Editing a minibinder against eukaryotic translation initiation factor 1

Target, eukaryotic translation initiation factor 1 from birds (Neognathae): MSAIQNLQPFDPFADASKGDDLLPAGTEDYIHIRIQQRNGRKTLTTVQGIADDYDKKKLVKAFKKKFACNGTVIEHPEYGEVIQLQGDQRKNICQFLVEIGLAKDDQLKVHGF

Starting binder, 77 residues: GRAELRRLRRMIMRTMRKILRLLRKPKVSKAEEKRRDRMLDRAISELIRLEKRFIKVKRENGGGDDEDDADYYFFFN

Co-folded model of the target and the binder:
Amino acid sequence: MSAIQNLQPFDPFADASKGDDLLPAGTEDYIHIRIQQRNGRKTLTTVQGIADDYDKKKLVKAFKKKFACNGTVIEHPEYGEVIQLQGDQRKNICQFLVEIGLAKDDQLKVHGF
Amino acid sequence: GRAELRRLRRMIMRTMRKILRLLRKPKVSKAEEKRRDRMLDRAISELIRLEKRFIKVKRENGGGDDEDDADYYFFFN
Repeated sequence: MSAIQNLQPFDPFADASKGDDLLPAGTEDYIHIRIQQRNGRKTLTTVQGIADDYDKKKLVKAFKKKFACNGTVIEHPEYGEVIQLQGDQRKNICQFLVEIGLAKDDQLKVHGF
Repeated sequence: GRAELRRLRRMIMRTMRKILRLLRKPKVSKAEEKRRDRMLDRAISELIRLEKRFIKVKRENGGGDDEDDADYYFFFN
């Protein structure tokens, strides 16, 4: 059953919750950018904590077009709307969010480096 | 040359500001929201075009000159 995760709606935090300390620490001031890598060699990037006054579906459209990647918005029971992009987009996301003025460097937490 | 880089920077900044405004949740009709979606799509395409042009012009002017290091943050990955 768990062997088909890459073909189904995927919990972007499932791997982290199995053996990692990625429990939310109540850092609501930060935008968290995480990478998830599986044995299937598909890297995913998640973006959590974008302020609610931004339209995440439109933001995903912008990411997909600018980075030439796939992406979607996922509803997480605990974290709300989480953006998921195909590939390692951490650098691209940080640059874009700061470029357009959505976030400052000190508001971004990049995990996995 | 450098005059074109300054012009391209201004156009890029204007496009980025437009994109940020379009990413906010609008309190407008559904018809206006669809119009804003098309505007966002066009603005992202324009940003991509301008950034590619900026990089090309920068390389032709001496590639990697660091007086634009502050702009590196906006145009590079």

The target site has an acidic loop from Asp52 to Asp55, which includes Tyr54, a helix bearing Lys58, Lys61, Lys65 and Lys66, and a largely nonpolar patch around Phe96, Ile100 and Leu102. The binder's first helix meets the patch, the following loop meets the acidic loop, and its second helix lies along the lysines.

All structures and binding outcomes here come from computation, not measurement. Each trial edits the best binder so far, called the template, and is compared with it.

1. In the binder's first helix, Leu20 rests against target Tyr54, Ile100, Gly101 and Leu102, and Leu22 grazes Lys58. In its second, Leu47 touches target Lys66. Would L20Y, L22R and L47I hurt the binder's grip? Prediction: Yes, binding should weaken greatly. Tyr20 keeps those neighbors and adds a hydrogen bond to target Tyr54, the other edited positions keep their contacts, and binder Ile19 leaves target Ile100. A larger, more polar ring may suit the patch poorly, though no edit is tested alone.

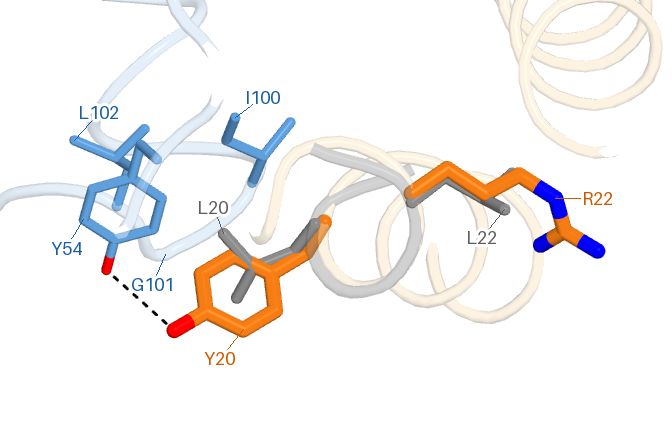
L20Y and L22R are shown with target Tyr54, Ile100, Gly101 and Leu102, with old side chains gray, new ones orange and target residues blue. Each close-up shows one of several predicted models, with close polar atoms joined by dashes; some don't hold up in repeat predictions, and the text doesn't count them.

2. Binder Arg9 and Lys34, in the helices, and Tyr72, in the tail, make no lasting target contact. Is the R9K, K34R and Y72R variant affinity-enhancing, affinity-reducing or neutral? Prediction: Neutral. The replacements also stay clear of the target, which probably explains why they matter so little.

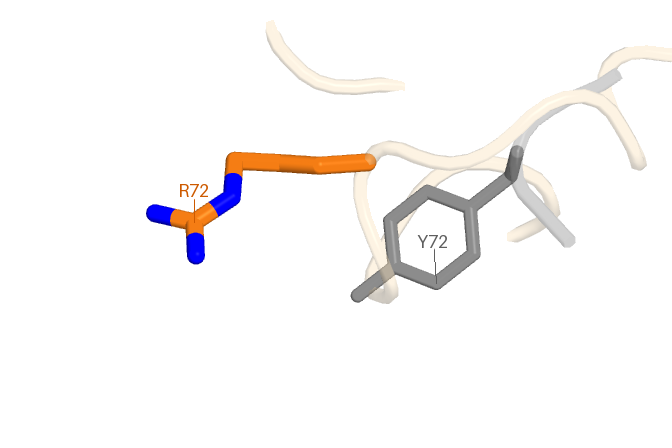
Y72R is shown with the old binder overlaid on the new pose and no target residue close enough to draw.

3. Asp41, in the binder's second helix, lies against target Lys65 and forms a salt bridge with it. Does D41I help or hurt? Prediction: Neither. Ile41 leans on target Lys61 instead, and binder Ser45 loses its hydrogen bond to Lys65. Nonpolar contact with a lysine's carbon chain may make up for the lost polar bonds.

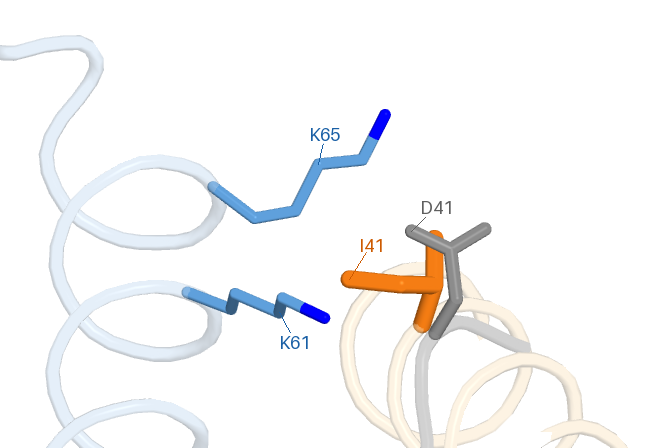
D41I is shown with target Lys61 and Lys65.

4. Binder loop residue Arg24 forms a salt bridge with target Asp53 and a hydrogen bond with Tyr54, while binder Asp41 and Ser45 both engage target Lys65. Would R24N, D41W and S45Y loosen the binder's hold? Prediction: Yes, severely. The variant cannot be placed reliably on the target, so its contacts are unknown. Losing polar links in two regions while adding bulky rings may be too much at once.

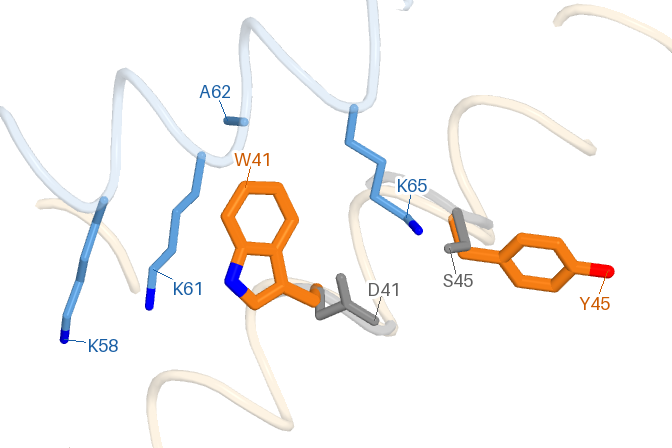
D41W and S45Y are overlaid on the template's pose beside target Lys58, Lys61, Ala62 and Lys65.

5. Tyr72, in the binder's tail, has no steady partner on the target. Does Y72R alone count as affinity-enhancing, affinity-reducing or neutral? Prediction: Neutral. Arg72 only brushes target Gln95 and Glu99. Binder Ile19, Asp37 and Ile44 lose their contacts with target Ile100, Lys58 and Lys66, respectively, suggesting that these links can lapse at little cost.

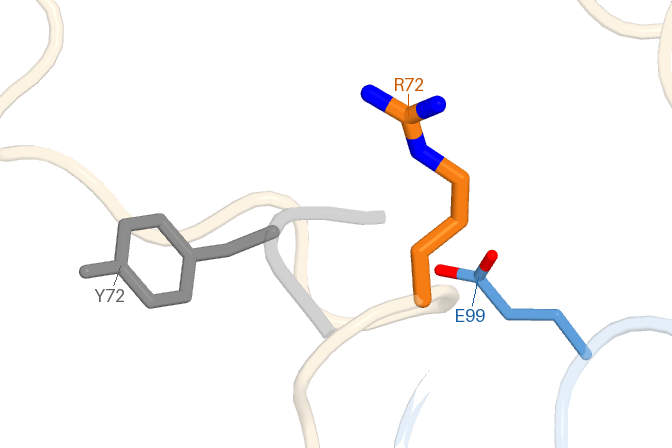
Y72R is shown near target Glu99, with the old binder overlaid on the new pose.

6. Binder Arg24 bonds to target Asp53 and Tyr54, second-helix Asp37 forms salt bridges with target Lys58 and Lys61, and tail residue Phe74 has no lasting contact. Do R24H, D37Y and F74P help or hurt? Prediction: Neither. His24 and Tyr37 lie against the same partners without the salt bridges, Pro74 stays free, and binder Leu22 gains a backbone hydrogen bond to target Lys58. Packing by the rings may offset the lost charge pairs.

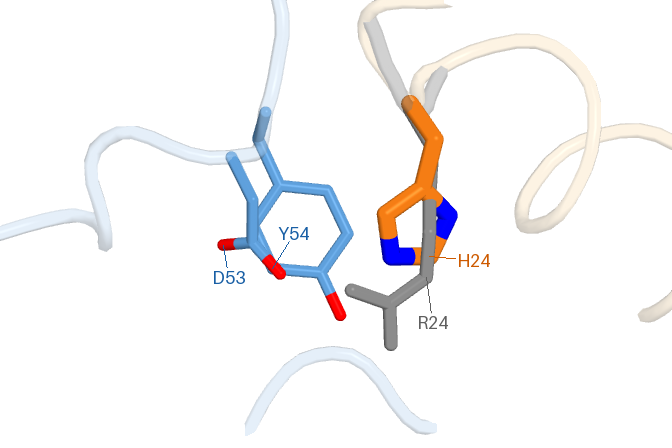
R24H is shown with target Asp53 and Tyr54.

7. On the binder's second helix, Leu40 rests on target Lys58 and Leu47 on target Lys66, while Phe76 in its tail has no steady partner. Would L40R, L47F and F76Y hurt binding? Prediction: Yes, by a large margin. Arg40 brings positive charge beside Lys58, Phe47 adds contact with target Phe96, and Tyr76 skims target Gln95. Binder Asp37 loses its bridge to target Lys61, and binder Ile19 and Asp41 lose packing. Repulsion at Arg40 is a plausible cause, though it is not isolated.

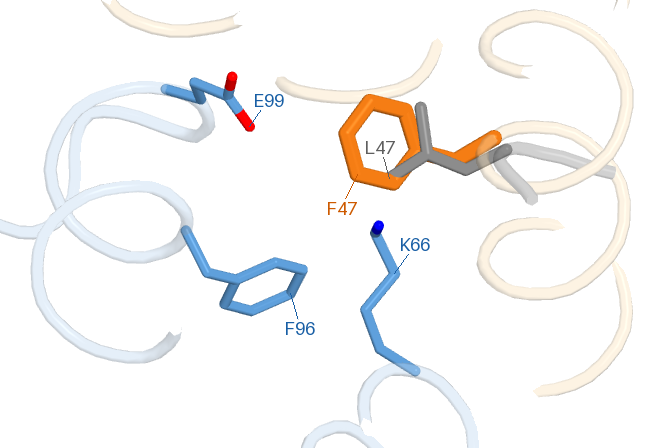
L47F is shown with target Lys66, Phe96 and Glu99.

8. Arg36, in the binder's second helix, only just reaches target Lys58. Is R36K affinity-enhancing, affinity-reducing or neutral? Prediction: Neutral. Lys36 keeps both the charge and the glancing contact, so the target probably sees little difference.

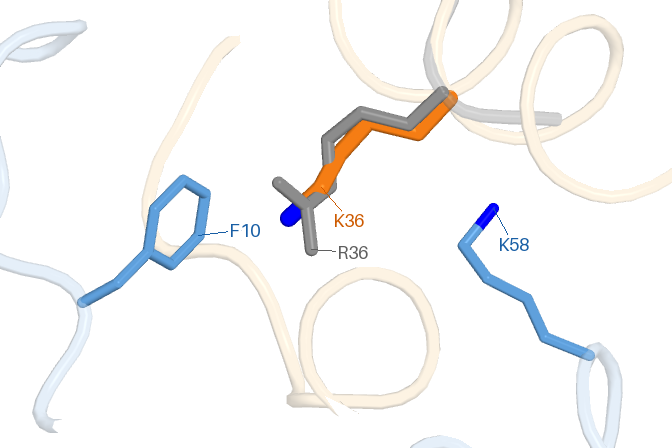
R36K is shown with target Phe10 and Lys58, with the old binder overlaid on the new pose.

9. Phe74, in the binder's tail, does not settle against the target. Does F74H help or hurt? Prediction: Neither. His74 finds no partner either, and binder Ile19 again slips from target Ile100 without apparent cost.

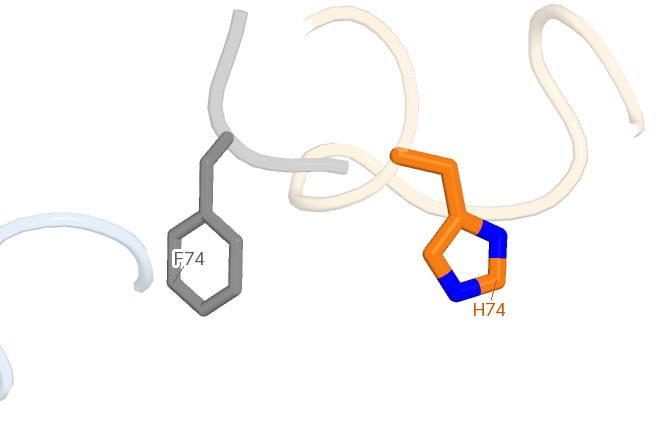
F74H is shown with the old binder overlaid on the new pose and no target residue within drawing range.

10. Ile44, in the binder's second helix, nestles among target Ala62, Lys65, Lys66 and Phe96. Would I44Q hurt the binder's grip? Prediction: Yes, binding should be far weaker. Gln44 keeps only Ala62 and Lys65, and binder Ile19, Asp41 and Ile48 also lose some packing. The likely reason is that a polar amide fits badly in a hollow lined by a methyl group, an aromatic ring and lysine carbon chains.

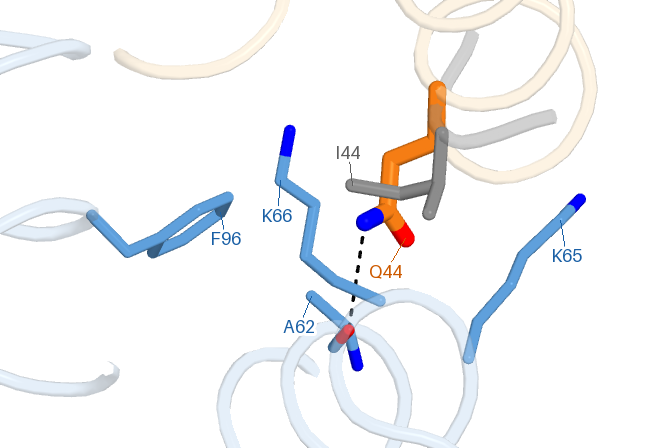
I44Q is shown with target Ala62, Lys65, Lys66 and Phe96.

11. Glu33, early in the binder's second helix, sits near target Asp55, which is also negative. Is E33N affinity-enhancing, affinity-reducing or neutral? Prediction: Affinity-enhancing. The uncharged Asn33 forms a hydrogen bond with target Lys58. Relief of repulsion, the new bond or both probably account for the gain. E33N is carried forward, and this variant replaces the starting design as the template.

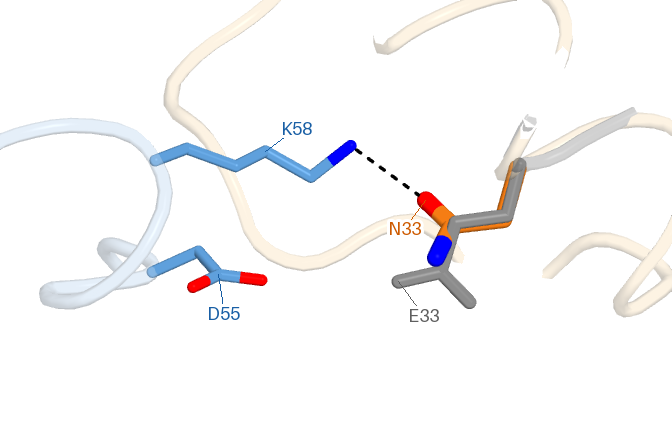
E33N is shown with target Asp55 and Lys58.

12. In the template, first-helix Ile19 grazes target Phe96, Arg24 bonds to target Asp53 and Tyr54, and Asn33 bonds to target Lys58. Do I19V, R24E and N33R help or hurt? Prediction: They hurt. Val19 touches target Ile100, but Glu24 retains only packing against Tyr54, and Arg33 loses the hydrogen bond. Binder Arg36 now lies near the like charge of Lys58, and binder Ile44 leaves target Lys66. An acid by the acidic loop and a base by the lysine may both contribute.

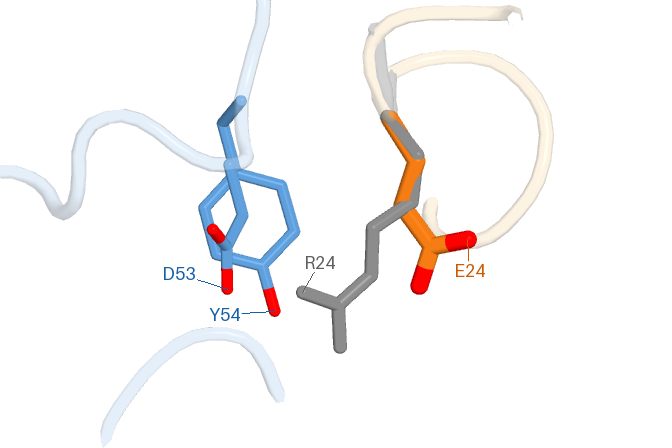
R24E is shown with target Asp53 and Tyr54.

13. Met16, in the binder's first helix, lies on target Glu99 and Ile100. Binder Asp37 pairs with target Lys58, and binder Leu47 touches target Lys66. Would M16N, D37E and L47Y weaken the binder's hold? Prediction: No, binding should hold steady. Asn16 keeps the same neighbors, Glu37 touches Lys58 without a salt bridge, and Tyr47 adds contact with target Phe96 and a hydrogen bond to Glu99. Gains and losses may cancel.

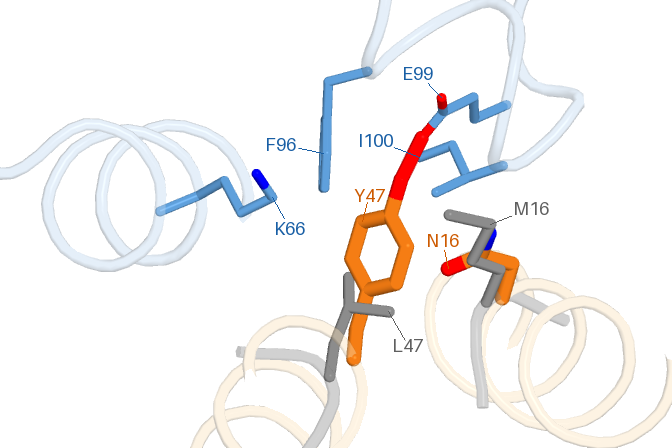
L47Y and M16N are shown with target Lys66, Phe96, Glu99 and Ile100.

14. Binder loop residue Lys25 runs along target Asp52 to Asp55, with a hydrogen bond to the Asp52 backbone and a backbone-to-backbone bond with Asp53. Is K25H affinity-enhancing, affinity-reducing or neutral? Prediction: Neutral. His25 lets go of Asp52 but keeps the rest. The bond with Asp53 needs no particular side chain, which may explain the tolerance.

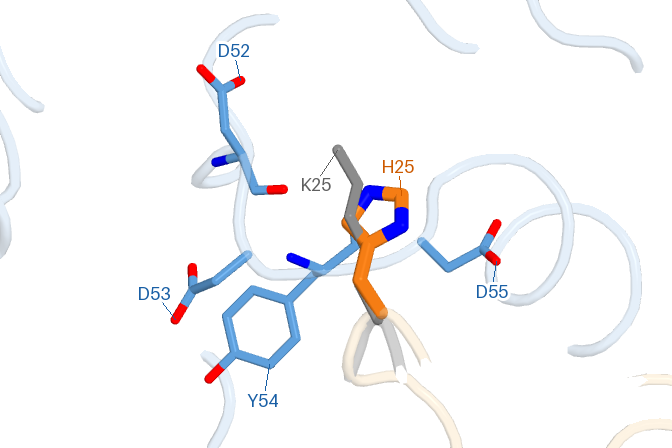
K25H is shown with target Asp52, Asp53, Tyr54 and Asp55.

15. Binder Arg24 has its salt bridge to target Asp53, plus a hydrogen bond and packing with Tyr54. Does R24M help or hurt? Prediction: Neither. Met24 rests against both residues without either polar bond. Covering this surface with a long side chain appears to serve about as well as pairing charges.

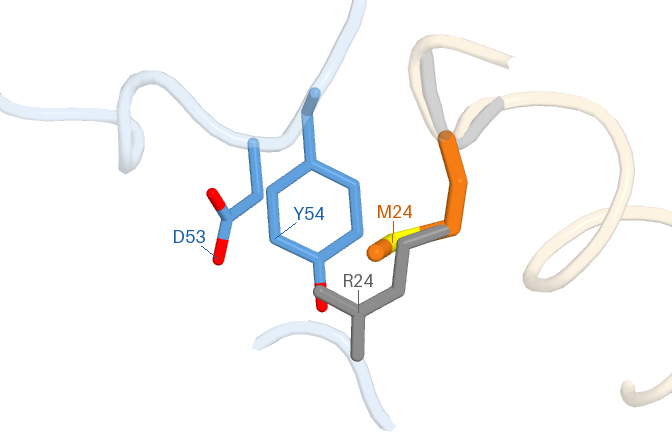
R24M is shown with target Asp53 and Tyr54.

16. In the template's tail, Phe75 leans on target Glu99. Would F75L hurt the binder's grip? Prediction: No, it should stay about the same. Leu75 makes no lasting contact, but binder Phe76 takes over at Glu99, suggesting a tail loose enough to rearrange.

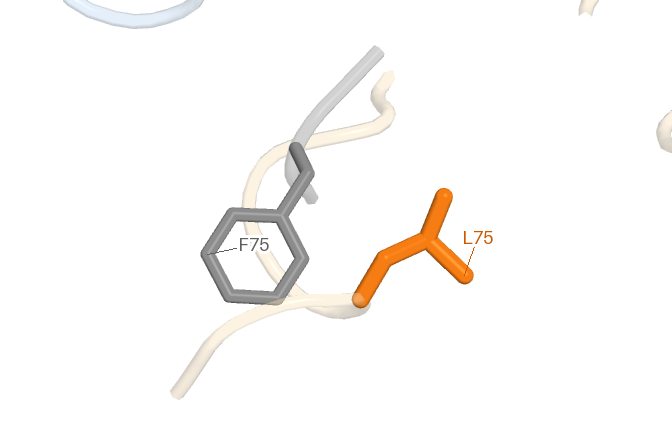
F75L is shown with the old binder overlaid on the new pose and no target residue near enough to appear.

17. Leu23, ending the binder's first helix, fits against target Lys58 and Leu59 and shares a backbone hydrogen bond with Asp55. Binder Ile19 brushes target Phe96, and binder Asp41 pairs with target Lys65. Is the I19L, L23R and D41W variant affinity-enhancing, affinity-reducing or neutral? Prediction: Strongly affinity-reducing. No trustworthy bound arrangement emerges, so contacts cannot explain the result. Arg23 may force charge into a nonpolar spot beside Lys58, but D41W also appears in trial 4 and could be responsible too.

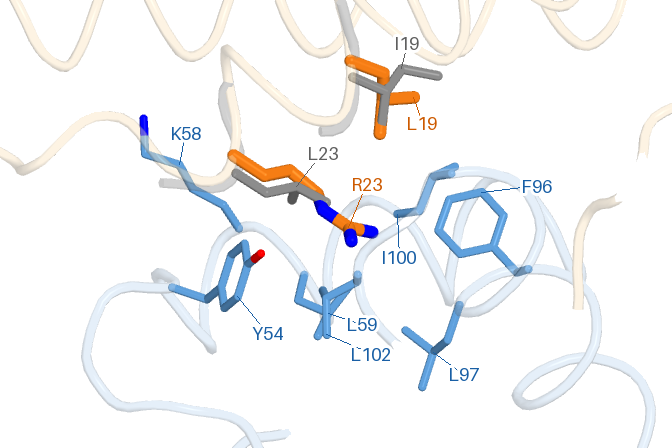
L23R and I19L are overlaid on the template's pose beside target Tyr54, Lys58, Leu59, Phe96, Leu97, Ile100 and Leu102.

18. In the binder's first helix, Ile12 has no steady partner and Met16 touches target Glu99 and Ile100. Binder Ile44 sits against target Ala62, Lys65 and Lys66. Do I12L, M16R and I44V help or hurt? Prediction: They help. Leu12 remains free, Arg16 and Val44 keep the same neighbors, and binder Leu47 now reaches target Phe96. The smaller valine may let the helix settle closer, and arginine may complement Glu99, although no salt bridge is modelled. Their effects cannot be separated, and all three are carried forward.

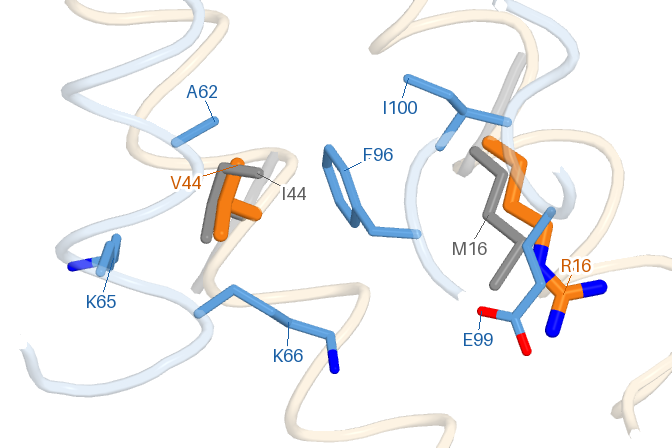
I44V and M16R are shown with target Ala62, Lys65, Lys66, Phe96, Glu99 and Ile100.

The best design overall comes from trial 18 and carries I12L, M16R, E33N and I44V. It is predicted to bind far better than the starting design, and its interface is modelled with confidence.

Final binder: GRAELRRLRRMLMRTRRKILRLLRKPKVSKAENKRRDRMLDRAVSELIRLEKRFIKVKRENGGGDDEDDADYYFFFN

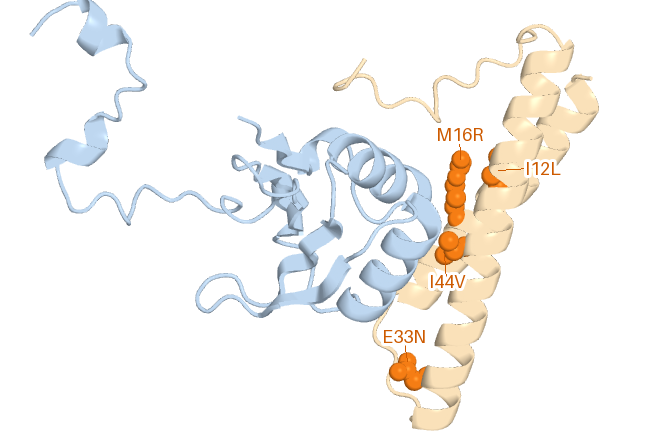
The final complex is shown with the target pale blue, the binder pale orange and side chains that differ from the start as orange spheres.

The predictions favor a nonpolar center built on binder positions 20, 23, 40 and 44. Leu20 covers target Tyr54 and Ile100 to Leu102, Leu23 meets target Lys58 and Leu59, and Leu40 lies along Lys58. The evidence is clearest at position 44, over target Ala62, where isoleucine or valine suits and glutamine does not. Binder Leu47 extends this surface to target Lys66 and Phe96.

Around that center, the predictions favor an uncharged hydrogen-bonding residue such as asparagine at binder position 33, near target Asp55 and Lys58, and they accommodate arginine at 16, beside target Glu99. Binder Arg24, Asp37 and Asp41 supply complementary charges, though uncharged side chains that keep packing there can do about as well. Tail edits show little effect. Besides glutamine at 44, the choices to avoid are tyrosine at 20, arginine at 23, 33 or 40, glutamate at 24 and tryptophan at 41, with the caution that each of these appears only alongside other edits.